Scientist: A tryptophan stands out at this site on the target, a methyltransferase, sharing a strand with a second tryptophan. The binder is a nanobody, numbered sequentially along its chain.

The target is: MHLPEYERLITALAERVAPGGVLVLSDAVDLTSDRTPDSPYTSVMRAMWRGLRSTIGTDVSWVPSYPHLLRGAGLGPVAAEIHVPPLQPGSPISRFWADTWERSRQAMVATGLVDDAAVDAAVRYLGSDACAALSAGMLTVWGWKPEEDPAVGS

The starting binder is: QVQLQESGGGLVQAGGSLRLSCAASGNTDDIFVMGWYRQAPGKEREFVAGIVRESNIHYADSVKGRFTISRDNAKNTVYLQMNSLKPEDTAVYYCAVILRGFGVVRNSYDYWGQGTQVTVSS

This is the structural model for those sequences.
């Protein structure tokens, strides 16, 4: 989904928020993979993000723009937070990525950036003592809807 | 799934106070927004207050300065302290929550309680 499509979608969602209510968006944001030494994890994350763009058209690079999009849709106040969990053997986030890579395996391999062996190696890496990086995070952005114009009612 | 149980409603004279509680149970790890709504007889449900974390708070104009929302994240419980109550505050009060997660888009609340009656006599 491209930026004009995101803007249109967010505007439509904001219009359906009840007066005084709130719009909440949560999505992945990867601020860490390019800032750490290369590893089995970073290689497959690049392939996963590329594969998502190629198959469903979603580009997670737009996720950091969500606060601007919410303000543009008339929501306010707008706030955000990022949760960045440690990537550790057996952790919930490690299981989440292993499961996600399995569901996305064909798309990841189709990018040409990784093969099946690289995906398998990344899963082993998540369970190893060598695994000591920060995961891609979850950005949560929210904006409150102004109360309705008195002339419109409820 | 999440279950919400409100408590603390009742009958009170104008100028009085009540404190509502709403305890969440079930799959509570992803609860992000907790809020209060109310519905008076013959009227549409209206927003009262919402809270994200312990400090990102939003109030309806009609209750600002009289009502205070707070939450105890360890207990997954949200509270509404209602002071200087007026007959116009008479309504069924509902607790509601919004969850977060990857790919989550919410423009309405995911789970609602069954409500607790607040009646303010003149």
């Amino acid at each position: 989904m491209h930026l004009p499509e995101y803007e249109r979608l967010i505007t439509a969602l904001a219009e359906r928020v009840a007066p005084g209510g709130v719009l909440v968006l949560s999505d992945a944001v990867d601020l860490t993979s390019d800032r750490t030494p290369d590893s089995p994890y970073t290689s497959v994350m690049r392939a996963m993000w590329r594969g998502l763009r190629s198959t469903i058209g979603t580009d997670v690079s737009w996720v950091p723009s969500y606060p601007h999009l919410l303000r543009g849709a008339g929501l306010g106040p707008v706030a955000a937070e990022i949760h960045v969990p440690p990537l550790q053997p057996g952790s919930p986030i490690s299981r989440f990525w292993a499961d996600t890579w399995e569901r996305s395996r064909q798309a990841m391999v189709a990018t040409g950036l990784v093969d099946d062996a690289a995906v398998d190696a990344a899963v082993r890496y998540l369970g190893s003592d060598a695994c000591a990086a920060l995961s891609a995070g979850m950005l949560t952005v929210w904006g409150w809807k102004p109360e309705e114009d008195p002339a419109v009612g409820s | 799934q999440v279950q919400l149980q409100e408590s603390g409603g009742g009958l009170v004279q104008a100028g009085g106070s009540l404190r509502l509680s709403c305890a969440a149970s079930g799959n509570t790890d992803d609860i992000f927004v907790m809020g209060w709504y109310r519905q008076a007889p013959g009227k549409e449900r209206e927003f009262v207050a919402g809270i994200v974390r312990e400090s990102n708070i939003h109030y309806a104009d009609s209750v600002k300065g009289r009502f205070t929302i707070s939450r105890d994240n360890a207990k997954n419980t949200v509270y509404l302290q209602m002071n200087s109550l007026k007959p116009e505050d008479t309504a069924v009060y509902y607790c509601a929550v919004i969850l977060r997660g990857f790919g989550v888009v919410r423009n309405s609340y995911d789970y609602w309680g069954q409500g607790t009656q607040v009646t303010v006599s003149s």

Colleague: All structures and outcomes here come from computation, with none measured by experiment.

Scientist: Do Val33 to Gln and Arg106 to Phe in the binder make the association less stable?

Colleague: Yes, it is predicted to be far less stable. Val33, in CDR1, originally rests against target Val22, while Arg106, in CDR3, pairs backbones with target Val24. The mutant has no reliable pose, so neither edit can be singled out. The start remains the working design.

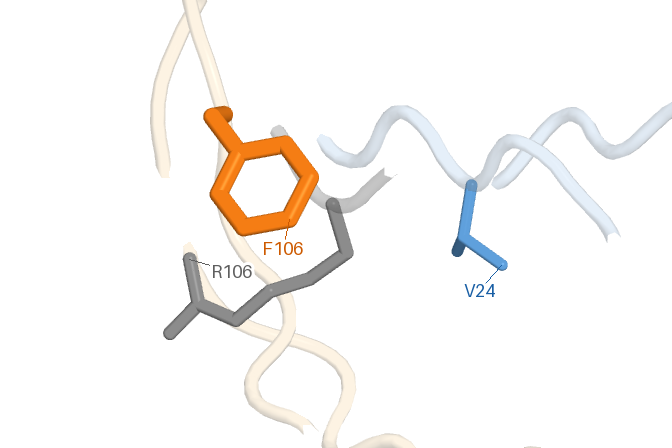
Arg106 to Phe, overlaid on the earlier pose, with the old side chain gray, the new one orange and target Val24 blue. These views use one predicted model apiece and draw its polar contacts as dashes; a bond that most other predictions lack is treated as absent in the text.

Scientist: After Val33 to Thr, does the binder attach better?

Colleague: No, it is expected to attach less well. Threonine only grazes target Val22, Val24 and Trp144. It has valine's shape but swaps a methyl for a hydroxyl, which probably suits this nonpolar patch poorly.

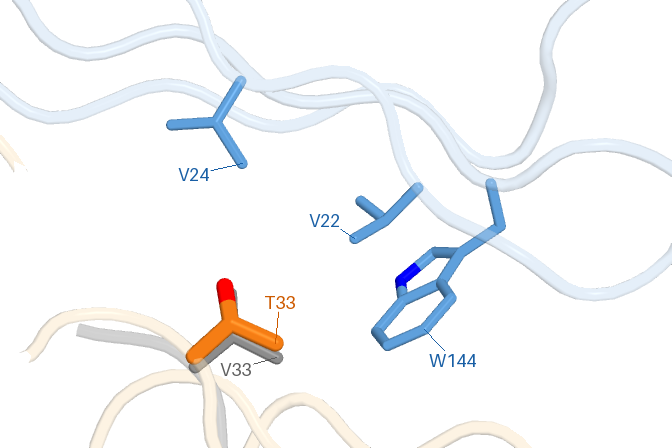
Val33 to Thr beside target Val22, Val24 and Trp144.

Scientist: Do Arg53 to Tyr and Gly103 to Leu make a better or a worse binder?

Colleague: Neither; predicted binding stays comparable. Tyr53 replaces a salt bridge to target Glu81 with a hydrogen bond. Leu103 keeps a backbone bond to target Ser26 and adds contact with Asp27, but binder Asn107 loses its hold on target Leu13. Gains and losses may cancel, and neither edit is kept.

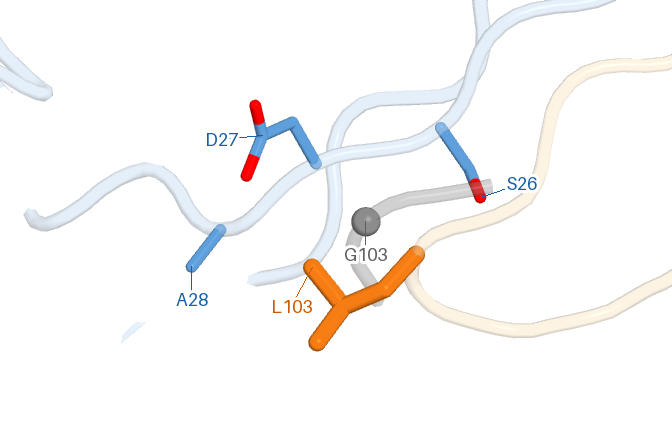
Gly103 to Leu beside target Ser26, Asp27 and Ala28.

Scientist: Do Phe32 to Ser, Val33 to Arg, Gly50 to Arg and Tyr109 to Phe destabilize the association?

Colleague: Yes, greatly, in the prediction. Phe32 originally lies against target Val24, Glu81, Thr140 and Trp142, Val33 and Tyr109 meet target Val22, and Gly50 skims target Trp144. No dependable pose emerges. Losing a ring and adding long, charged side chains plausibly disrupts this largely nonpolar face.

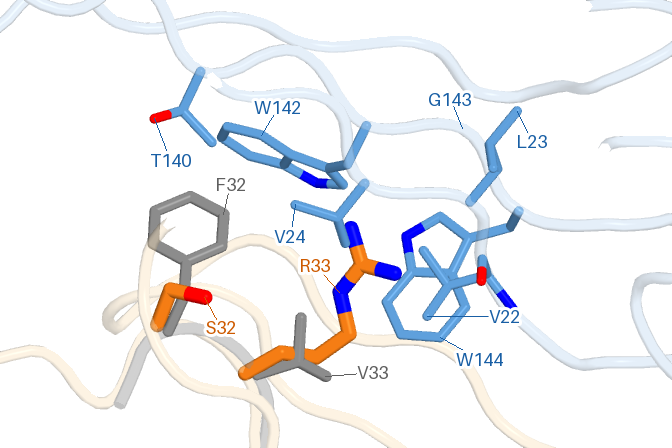
Phe32 to Ser and Val33 to Arg, overlaid on the earlier pose near target Val22, Val24, Trp142 and Trp144.

Scientist: Does the binder attach better after Asn107 to Thr?

Colleague: Yes, it is predicted to attach better. Asparagine touches target Leu13 and hydrogen bonds to its backbone. Threonine gives up that bond but nestles against target Leu13, Arg16 and Val17, suggesting that a compact, branched side chain fits this helix end. This mutant becomes the working design.

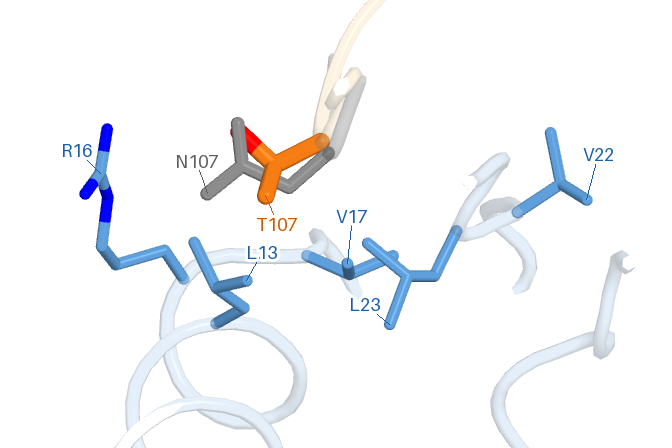
Asn107 to Thr beside target Leu13, Arg16 and Val17.

Scientist: Is the binder better or worse with Arg53 to Gln?

Colleague: Neither; computed binding is comparable. The salt bridge to target Glu81 becomes a hydrogen bond with close contact, so a neutral polar partner seems sufficient. The working design retains Arg53.

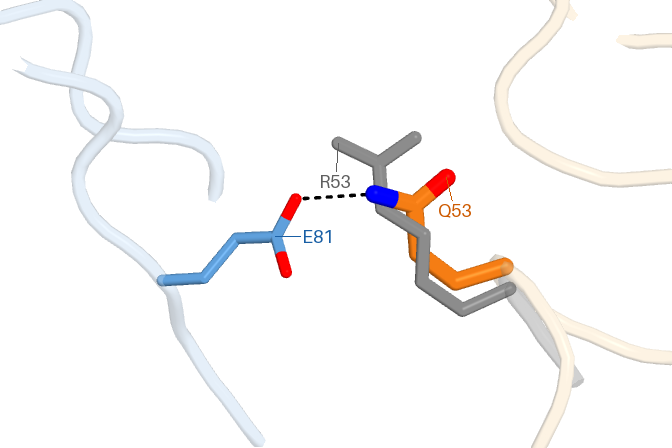
Arg53 to Gln beside target Glu81.

Scientist: Do Phe32 to Leu, Asn56 to Tyr, His58 to Asn and Gly103 to Leu make the association less stable?

Colleague: No, the modelled association becomes more stable. Leu32 keeps target Trp142, exchanging Glu81 and Thr140 for Val24. In CDR2, Tyr56 trades hydrogen bonds to the target tryptophans for a fit against Ala79 and Trp142, while Asn58 keeps target Trp144 and adds Pro77. Leu103 again reaches target Asp27. Better nonpolar coverage may explain the gain, though no edit earns individual credit. All four are carried forward.

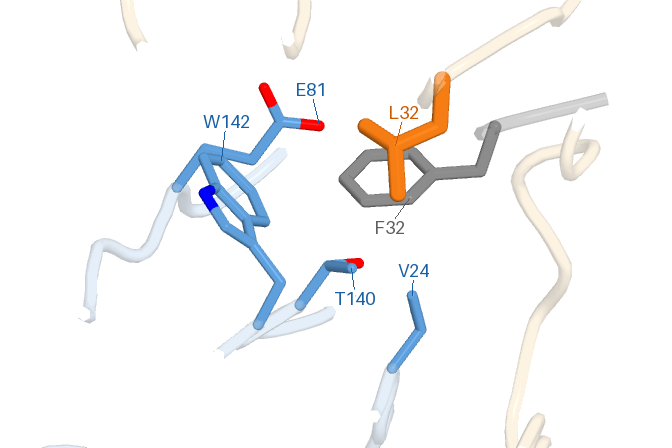
Phe32 to Leu beside target Val24, Glu81, Thr140 and Trp142.

Scientist: After Gly101 to Leu and Val105 to Asn, does the binder attach better?

Colleague: Yes, better attachment is predicted. Leu101 loses glycine's backbone bond to target Ser26 and only brushes it. Asn105 leaves target Leu13, stays against Leu25 and bonds to the Ser26 backbone. An amide suits an exposed strand edge, although its contribution is not isolated. Both edits join the working design.

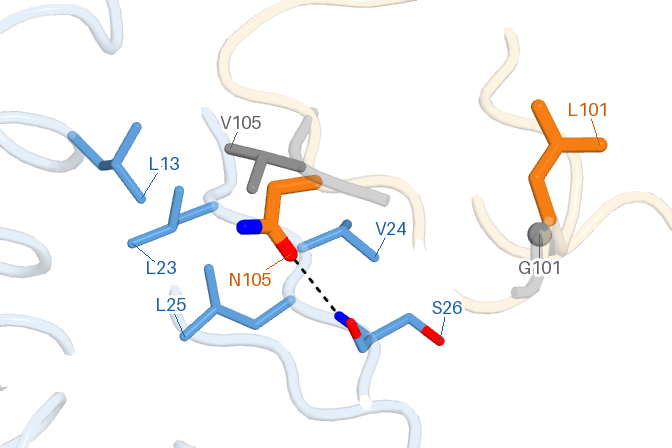
Val105 to Asn and Gly101 to Leu near target Leu13, Leu25 and Ser26.

Scientist: Does Asn58 to Leu give a better or a worse binder?

Colleague: Neither; it is expected to stay comparable. Leucine keeps target Trp144 and reaches Pro77, which asparagine no longer meets in the working design. The position seems tolerant of either polarity, and Asn58 stays.

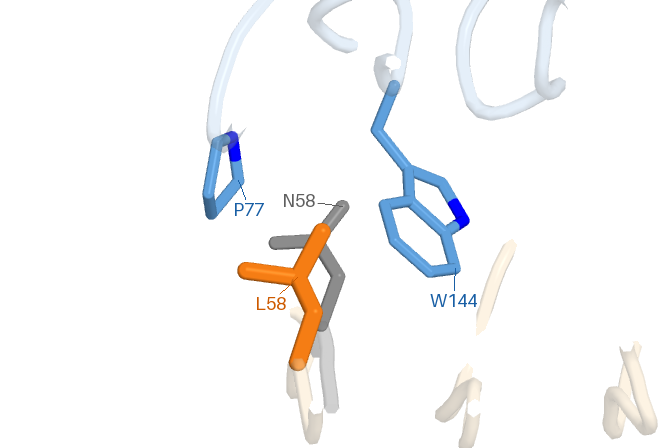
Asn58 to Leu beside target Pro77 and Trp144.

Scientist: Does Arg106 to Tyr destabilize the association?

Colleague: Yes, predicted stability falls sharply. Tyrosine leans on target Leu13, and the backbone pairing with Val24 disappears, as does binder Leu103's bond to target Ser26. The ring apparently pulls CDR3 away from the strand.

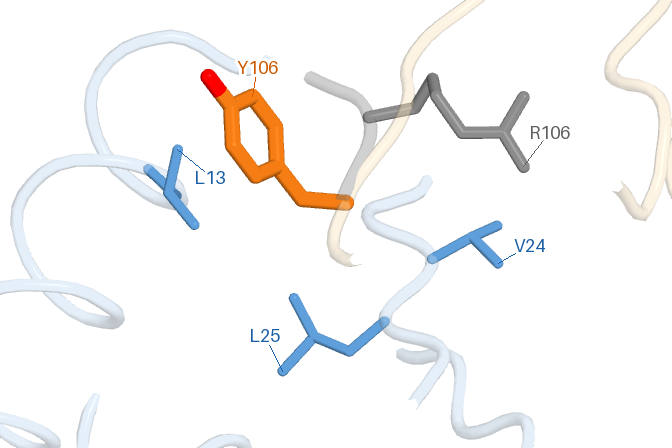
Arg106 to Tyr near target Leu13, Val24 and Leu25, with the old binder overlaid on the new pose.

Scientist: With Val33 to Ile, Arg53 to Glu, Arg100 to Lys and Arg106 to Ser, does the binder attach better?

Colleague: No, it is modelled as attaching less well. Ile33 adds target Trp144 to Val22, Lys100 turns a glancing contact with target Glu81 into a salt bridge, and Ser106 preserves the backbone pairing. However, Glu53 puts a negative charge beside target Glu81, where arginine formed a bridge. Repulsion may contribute, as may losing the Arg106 side chain.

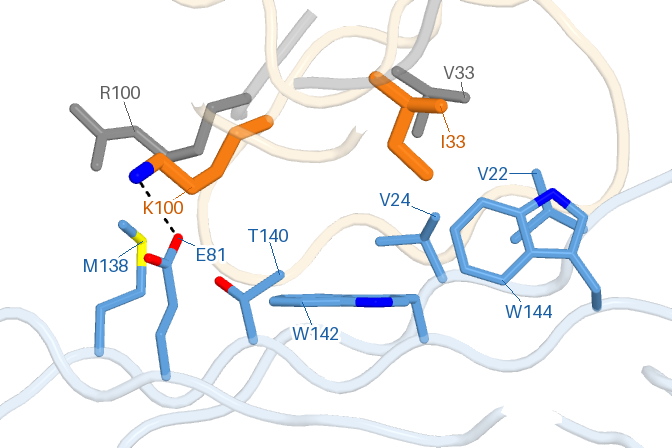
Val33 to Ile and Arg100 to Lys near target Val22, Glu81, Met138, Thr140 and Trp144.

Scientist: Does Val33 to Arg alone make the binder better or worse?

Colleague: Far worse, by prediction. Valine sits against target Val22, whereas the arginine mutant cannot be placed with confidence. Together with the threonine result, this suggests a snug site that disfavors polar groups.

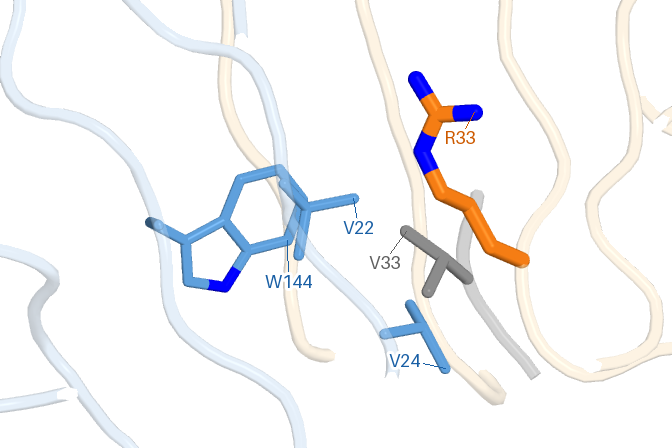
Val33 to Arg near target Val22, Val24 and Trp144.

Scientist: Do Leu103 to Ile and Thr107 to Leu make the association less stable?

Colleague: Yes, it is computed to be much less stable. In the working design, Leu103 spans target Asp27, Ala28, Phe96 and Met138; isoleucine loses Ala28 and Met138. Leu107 keeps target Leu13 and Arg16 but loses Val17. Both replacements are hydrophobic, so shape probably matters at one or both positions.

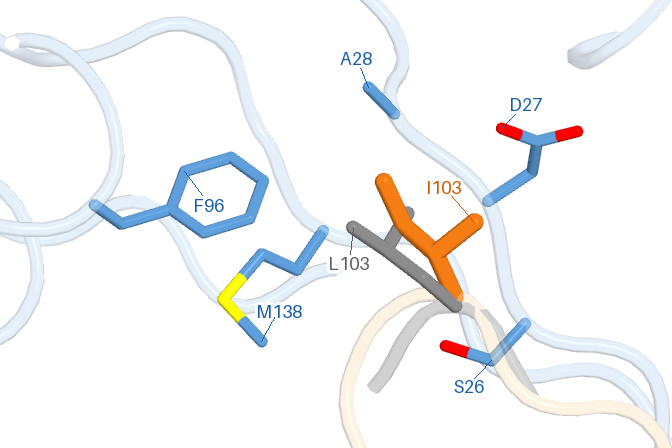
Leu103 to Ile among target Ser26, Asp27, Ala28, Phe96 and Met138.

Scientist: Is attachment better after Leu32 to Ile, Tyr56 to Ile, Phe102 to Leu and Tyr109 to His?

Colleague: No, it is predicted to be far poorer. Beforehand, Leu32 and Tyr56 share target Trp142, Phe102 meets target His83 and Met138, and Tyr109 covers target Val22. Shrinking several aromatic side chains may strip away useful surface, but without a trustworthy pose the cause stays open.

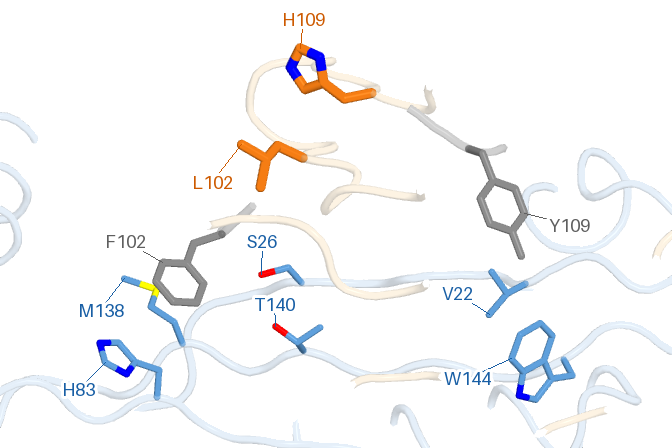
Phe102 to Leu and Tyr109 to His, overlaid on the earlier pose near target Val22, His83 and Met138.

Scientist: Do Phe102 to Tyr, Arg106 to Met, Thr107 to Lys and Tyr109 to Arg give a better or a worse binder?

Colleague: A much worse one is predicted. The binder shifts, with Tyr102 exchanging target His83 for Ser26 and Met106 abandoning the target Val24 backbone for Leu9. Lys107 and Arg109 find no lasting partner, perhaps because long, charged side chains suit the surface around target Leu13 and Val22 badly.

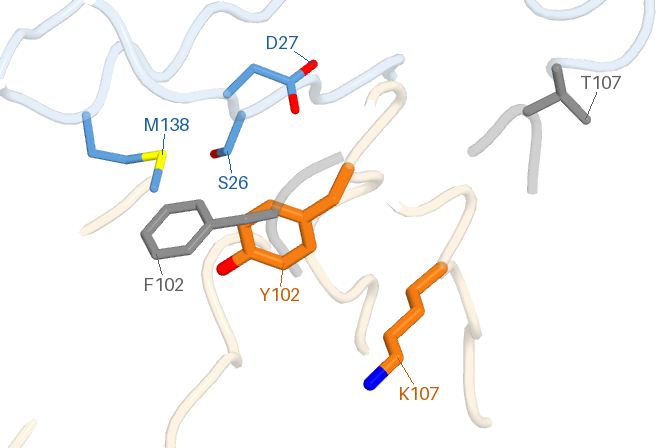
Phe102 to Tyr and Thr107 to Lys with target Ser26, Asp27 and Met138, the old binder overlaid on the new pose.

Scientist: Does returning Thr107 to Asn destabilize the association?

Colleague: Yes, modelled stability drops steeply. Asparagine regains its bond to the target Leu13 backbone and stays against Arg16, but loses the close fit with Leu13 and Val17. Binder Leu103 also slips from target Ala28 and Met138, so threonine may help seat the whole loop.

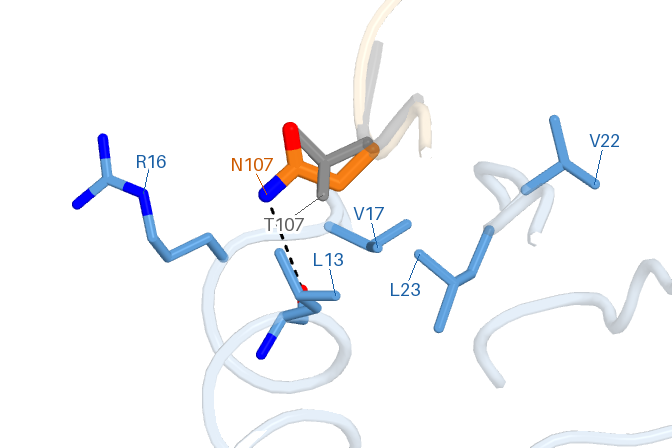
Thr107 to Asn beside target Leu13, Arg16 and Val17.

Scientist: Does the binder attach better after Arg106 to Asn?

Colleague: No, it is expected to attach less well. The backbone pairing with target Val24 survives, so the local contact does not explain this. Binder Phe102 loses target His83, and Leu103 loses target Ala28 and Met138, hinting at an indirect effect on the loop.

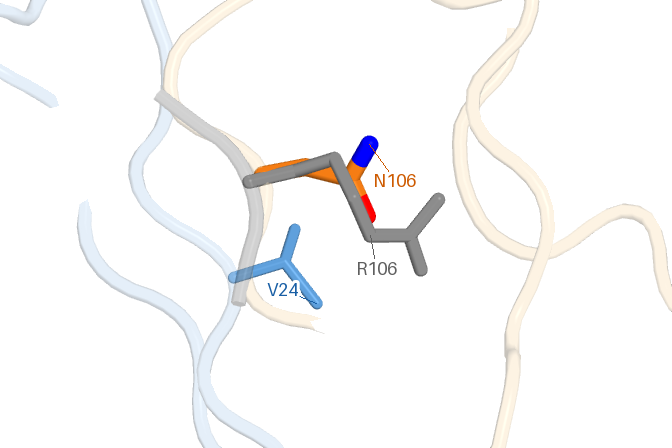
Arg106 to Asn beside target Val24.

Scientist: Which design comes out best overall?

Colleague: The working design, carrying Phe32 to Leu, Asn56 to Tyr, His58 to Asn, Gly101 to Leu, Gly103 to Leu, Val105 to Asn and Asn107 to Thr. It is predicted to bind far better than the start, with a confidently modelled interface.

Its sequence is: QVQLQESGGGLVQAGGSLRLSCAASGNTDDILVMGWYRQAPGKEREFVAGIVRESYINYADSVKGRFTISRDNAKNTVYLQMNSLKPEDTAVYYCAVILRLFLVNRTSYDYWGQGTQVTVSS

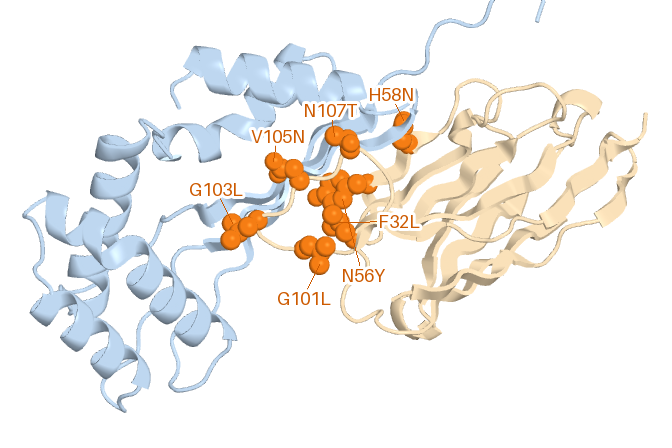
The final complex, with the target pale blue, the binder pale orange and side chains that differ from the start as orange spheres.

Scientist: What does this target want from a binder?

Colleague: The predictions favor a CDR3 that hydrogen bonds along the target strand at Val24 and Ser26, through binder Leu103, Asn105 and Arg106. Arginine is preferred at 106 even though its bond comes from the backbone. Compact Thr107 against target Leu13, Arg16 and Val17 is the best isolated gain, while binder Phe102 and Leu103 supply hydrophobic cover around target Met138.

Across the sheet, they favor small, nonpolar Val33 against target Val22, with binder Tyr109 alongside, and Leu32 and Tyr56 against target Trp142, although those last three are only edited in combination. Binder position 53 accepts arginine or glutamine opposite target Glu81, and 58 accepts asparagine or leucine. The predictions argue against polar or charged residues at binder position 33, aromatic rings at 106 and asparagine at 107, and more tentatively against longer side chains at 107 or an acid facing target Glu81.